# Interface edits in a minibinder against peptidyl-tRNA hydrolase

Target, peptidyl-tRNA hydrolase: MKQVIIVRSDLKMGKGKIAAQACHASIGSFKRTEEDKIRKWELEGSKKVIVSVNSLDELLEIYRAVKEAGISNYLVRDAGHTQIPAGTITCLGIGPDDDEKIDKITGDLKLL

Starting binder, 64 residues in three helices: MSLWERYFLIAVDTIDRLLDNGNVTMDELVEVDATGDHDNIDDPNLASAMFAVVEYVKRKREAQ

Backbone model:
């Protein structure tokens, strides 16, 4: 069991904003995950991997694949209180779910 | 454990991993933009709670 958080590196977000957006993604995906998967993930040590993509199109491609696989997920949209326009998609939270299911979709992404 | 406490601990764990992986420093985290994205979050005060999360992680690491 693992959770994956994907951050858009192309947005050039400040480090503090990256941290906040990653937290939103992690919680949002957690909220949509079945309790039995949450329990298994917590018992296994709550593995979390934070990775990056360099475009919106790449993020949305992964998002569609995750949805089609039936994996819990959450897209983070910025509220527009900063230099980034309102509604900008910044991050994707994935799982927790089985490592093999997630790795088929995200296994080649670079660590943030 | 309350639902808010679960979310708080998820945020703490995420910040810990960003620190451990070298993605951010503690000094960079104290400059966290507190503007939350309420449009896509069922729990609207998480972003405003980021200050408390960072402070908790800071104190935990200083106590080590």

The site centres on a target helix that presents Ala19, Ala20, Cys23, His24, Ile27 and Phe30. The binder's first and third helices lie against this largely nonpolar surface, while its second helix reaches target Lys15 and Gly16. Along the edges, binder Arg6 pairs with target Glu35 and Glu42, and binder Asp13 with target Lys48. All structures and binding effects described here are computed, not measured.

## D39G and L46V

The D39G and L46V form of the binder is predicted to grip the target more tightly, and becomes the working design. In a binder loop, Asp39 has no steady contact, whereas glycine grazes target Gln21 and Ala79. In the third helix, the shorter Val46 keeps leucine's contact with target Ile27 but gives up His24. Glycine may help the loop settle, as binder Asp37 now rests against target Lys17, but neither edit is tested alone.

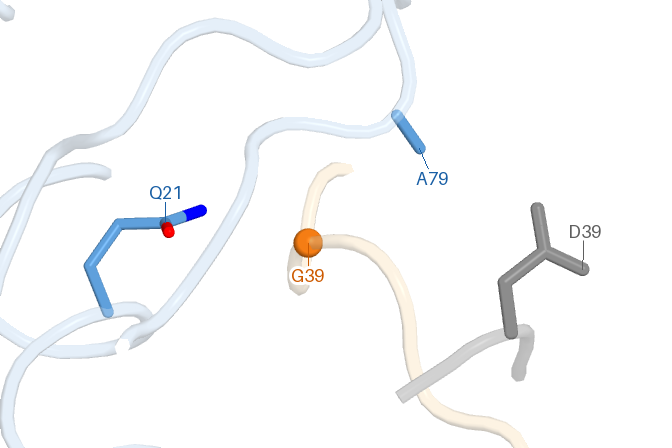
D39G beside target Gln21 and Ala79, with the old binder laid onto the new pose, the old side chain in gray, the new residue in orange and target residues in blue. Throughout, dashed lines are the polar contacts of just the one model drawn; a bond that most other predictions lack is treated as absent in the text.

## D33F

Following D33F, predicted binding is enhanced, and the edit is carried forward. Neither side chain makes steady contact from this second-helix position, and a few contacts elsewhere disappear, so the contacts do not explain the gain.

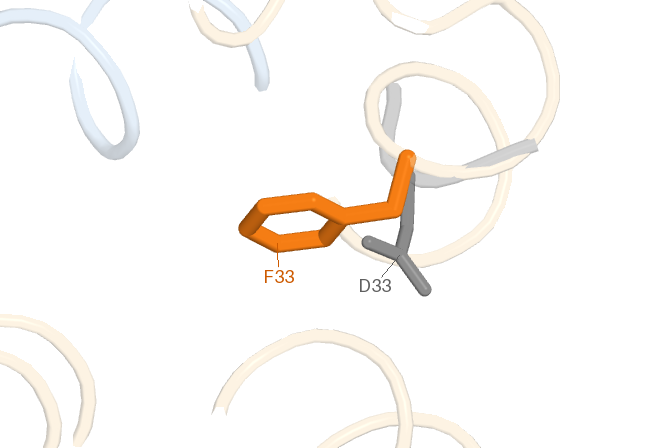
D33F, with no target residue near enough to be drawn.

## I10V and R17E

With I10V and R17E, the modelled complex seems far more loosely bound, and both edits are dropped. In the first helix, Val10 still meets target Ser26, Ile27 and Phe30, but loses a backbone hydrogen bond to Lys48. Glu17 trades arginine's hydrogen bonds to the backbone of target Ser46 and Lys48 for contact with Ile50, and the salt bridge from binder Asp13 also goes. Glutamate cannot donate those hydrogen bonds, which may contribute to the loss.

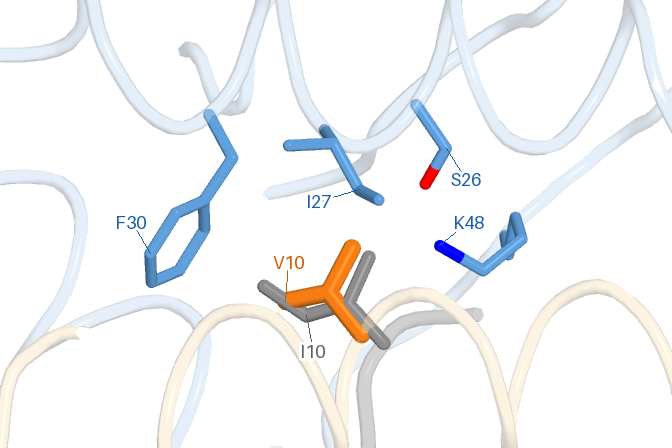
I10V with target Ser26, Ile27, Phe30 and Lys48.

## I10V

The model suggests that I10V alone leaves affinity about where it was, and the working design keeps Ile10. Valine again covers target Ser26, Ile27 and Phe30 without the backbone bond to Lys48. That bond appears dispensable, which points to R17E, alone or in combination, as the source of the previous mutant's loss.

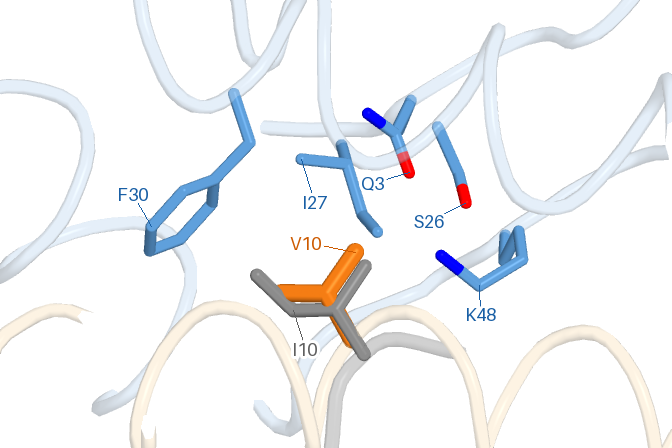
I10V with target Gln3, Ser26, Ile27, Phe30 and Lys48.

## D13W and I15V

The D13W and I15V mutant is predicted to grip far less tightly, and is set aside. Trp13 touches target Ser46 but cannot replace aspartate's salt bridge to Lys48. Also in the first helix, Val15 only brushes target Cys23, against which isoleucine sits. Binder Thr14 loses its hydrogen bonds to target Ser26 and Lys48 as well. Lost charge pairing and thinner packing could both contribute.

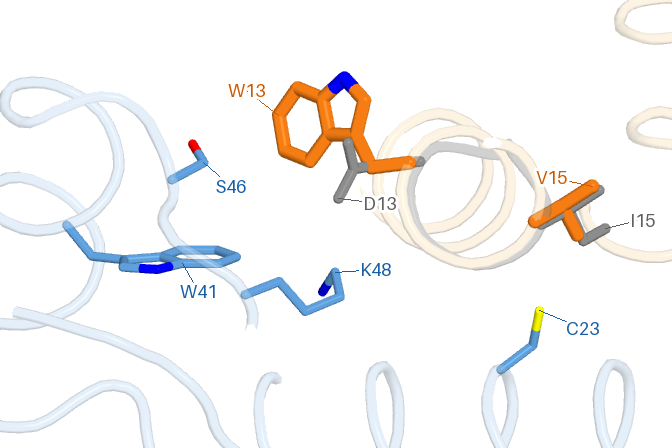
D13W and I15V with target Cys23, Trp41, Ser46 and Lys48.

## G36S and M50S

Following G36S and M50S, computed binding is sharply reduced, so the working design stands. In the binder loop, Ser36 loses glycine's faint contact with target His81. In the third helix, Met50 lies against target Cys23 and His24, while serine reaches neither, and binder Ile41 also leaves His24. A short polar side chain probably leaves this patch poorly covered, although G36S may share the cost.

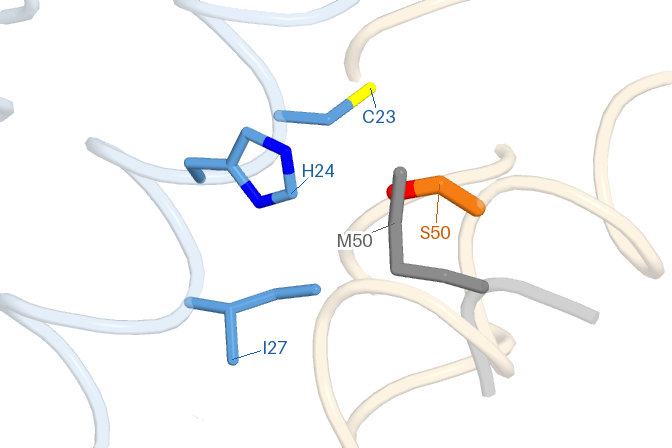
M50S with target Cys23, His24 and Ile27.

## R6I

With R6I, the predicted complex seems about as tightly bound, and Arg6 stays. Isoleucine preserves this first-helix position's contact with target Phe30 but forfeits the salt bridges to Glu35 and Glu42. Those charge pairs may add little net benefit, as is common where water competes for the charges.

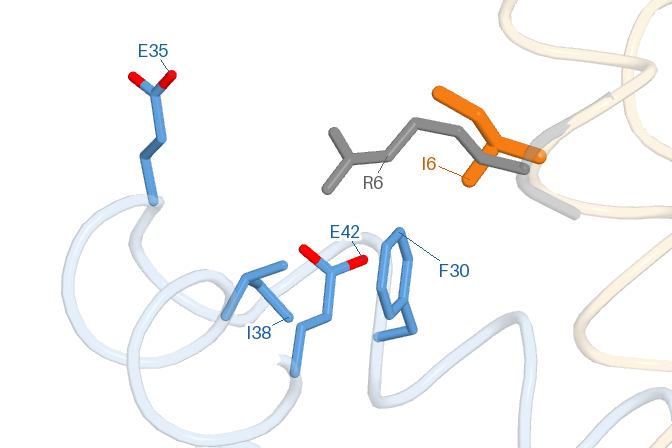
R6I with target Phe30, Glu35, Ile38 and Glu42.

## E28Q and M50S

The model suggests that E28Q with M50S leaves affinity lower than before, and neither is kept. In the second helix, Gln28 rests against target Lys15 as glutamate does, though without the complementary charge. Ser50 loses target Cys23 and only skims His24, from which binder Ile41 again withdraws. M50S is common to both weaker mutants, making it the likelier cause without isolating it.

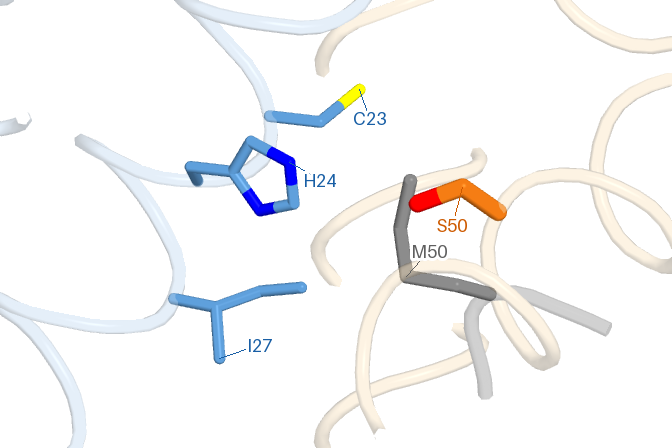
M50S with target Cys23, His24 and Ile27.

## T14D and I15L

The T14D and I15L form is expected to hold the target far less tightly, and is not adopted. Leu15 retains isoleucine's contact with target Cys23. Asp14 keeps a hydrogen bond to target Ser26 and gains a salt bridge to Lys48, but loses threonine's contact with Ala22. Stripping water from a carboxylate so close to the target helix may cost more than the new bridge returns.

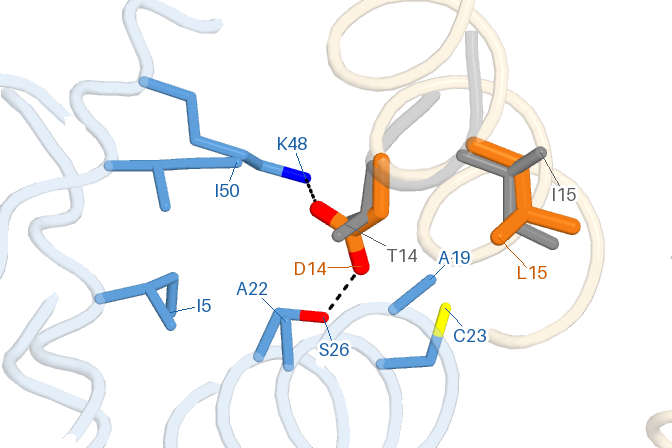
T14D and I15L with target Ala22, Cys23, Ser26, Lys48 and their neighbours.

## N23M and V46Y

Following N23M and V46Y, predicted binding falls steeply, and the working design is unchanged. In a binder loop, Met23 still touches target Leu112 but lacks asparagine's hydrogen bond to its backbone. Tyr46 keeps target Ile27 and adds packing and a hydrogen bond with His24. Meanwhile, binder Ile41 loses target His24 and binder Met50 loses target Cys23, suggesting that the bulky ring gains its contacts at its neighbours' expense.

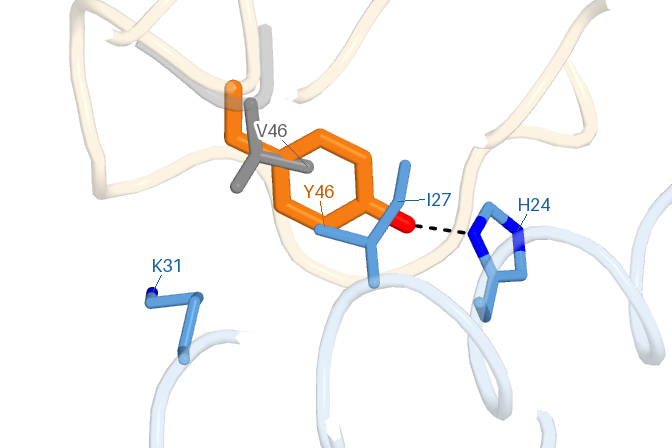
V46Y with target His24, Ile27 and Lys31.

## T14V and E31Y

With T14V and E31Y, the modelled complex seems more loosely bound, and both edits are left behind. Val14 resembles threonine in shape and still meets target Ala22 and Cys23, but has no hydroxyl to bond with Ser26 and Lys48. Position 31, in the binder's second helix, has no lasting contact before or after. The missing hydroxyl is the more visible explanation, though an indirect effect of E31Y remains possible.

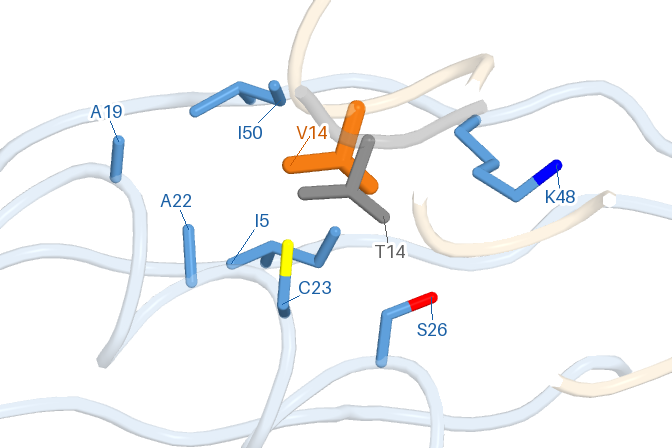
T14V with target Ala22, Cys23, Ser26, Lys48 and their neighbours.

## I15F and N40E

The model suggests that I15F with N40E leaves affinity higher than before, and this mutant becomes the working design. Phe15 spans target Ala19 and Cys23, where isoleucine reaches only Cys23. Those small side chains plausibly leave room for a ring. In the binder loop, Glu40 exchanges asparagine's contact with target Ala79 for a hydrogen bond from its own backbone to target His24, and binder Asp37 gains a backbone bond to target Lys17. Fuller packing, a better seated loop or both could explain the gain.

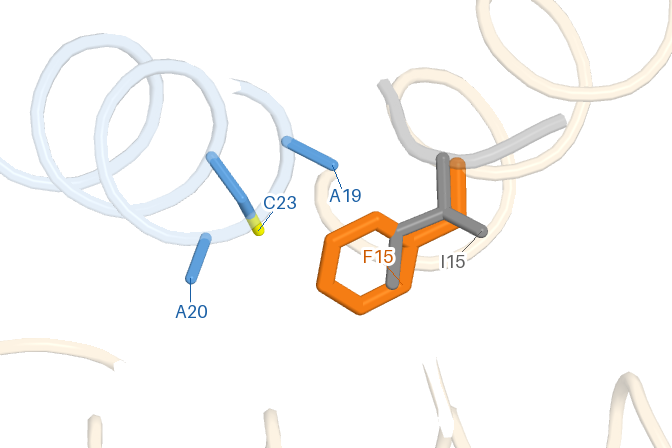
I15F with target Ala19, Ala20 and Cys23.

## N23Q and M50G

The N23Q and M50G mutant is predicted to grip much less tightly, and is discarded. Gln23 preserves both the packing and the hydrogen bond with target Leu112. Gly50 loses everything methionine now touches: target Ala20, Cys23, His24 and Ile27. Binder Glu40 also loses its bond to His24. Emptying this central patch is the most plausible cause.

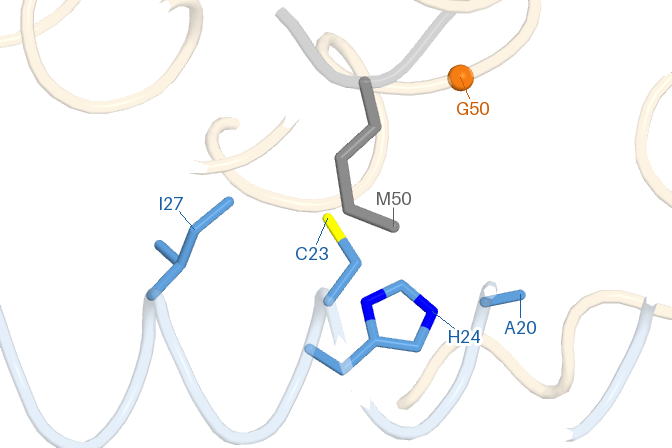
M50G with target Ala20, Cys23, His24 and Ile27.

## A11E and D13H

Following A11E and D13H, computed binding is greatly reduced, and neither edit is retained. Ala11, in the binder's first helix, only just reaches target Cys23 and Ile27, while glutamate presses a charged side chain against these nonpolar residues. His13 touches target Ser46 and Lys48 but lacks aspartate's salt bridge. The pair appears to add charge where it fits poorly and remove it where it has a partner.

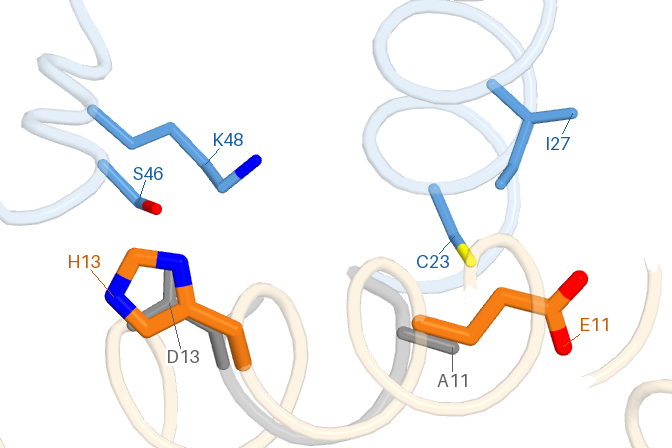
A11E and D13H with target Cys23, Ile27, Ser46 and Lys48.

## D37E and V46K

With D37E and V46K, the predicted complex seems looser, so the working design holds. In the binder loop, Glu37 keeps the backbone bond to target Lys17 but loses the salt bridge despite its unchanged charge. Lys46 keeps target Ile27 and adds a hydrogen bond to His24, while binder Glu40 loses its own. Either longer side chain may disturb the loop's fit.

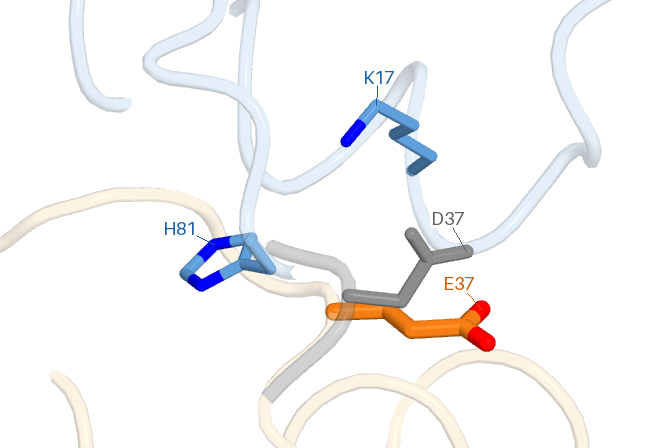
D37E with target Lys17 and His81.

## I10M and L29H

The model suggests that I10M with L29H leaves affinity far lower, and the mutant is not taken forward. Met10 adds target Trp41 to isoleucine's contacts. In the second helix, His29 meets target Lys15 in place of leucine's light touch on Ala19. Elsewhere, binder Phe15 loses target Cys23, and binder Arg17 its bond to the backbone of target Lys48. The first helix may be shifted, but the two edits cannot be separated.

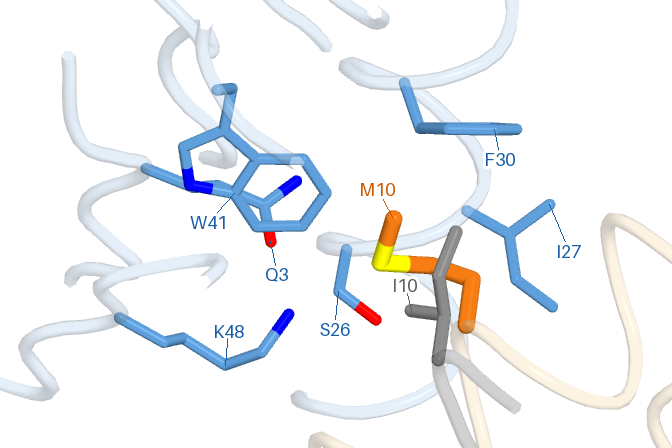
I10M with target Gln3, Ser26, Ile27, Phe30, Trp41 and Lys48.

## The resulting design and the target's preferences

The best design overall carries D33F, D39G, L46V, I15F and N40E. It is predicted to bind far better than the start, with a confidently modelled interface.

Its sequence: MSLWERYFLIAVDTFDRLLDNGNVTMDELVEVFATGDHGEIDDPNVASAMFAVVEYVKRKREAQ

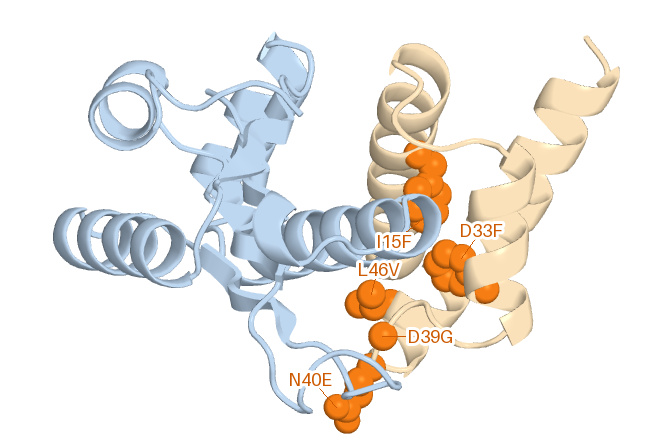
The whole final complex, with the target in pale blue, the binder in pale orange and side chains that differ from the start as orange spheres.

The predictions favor close nonpolar coverage of the target helix from Ala19 to Phe30. On the binder, that means a long hydrophobic Met50, an aromatic Phe15, isoleucine or valine at position 10, and compact residues at 11 and 46. Around this core they favor matched polar groups on the binder: Asp13, Thr14 and Arg17 near target Lys48, Asp37 beside target Lys17, and an amide at position 23 for the backbone of target Leu112. The preferred binder loop carries Gly39 and Glu40. Binder Phe33 helps as a single edit and touches target Ala20 in the final complex, whereas the salt bridges of binder Arg6 appear replaceable.

Most of these preferences rest on paired edits, so they remain inferences. Within that limit, the predictions disfavor shrinking binder position 50, placing acids at 11, 14 or 17, removing the acid at 13, and putting long side chains at 46. They also give little reward to a new hydrogen bond or salt bridge that comes at the expense of existing packing.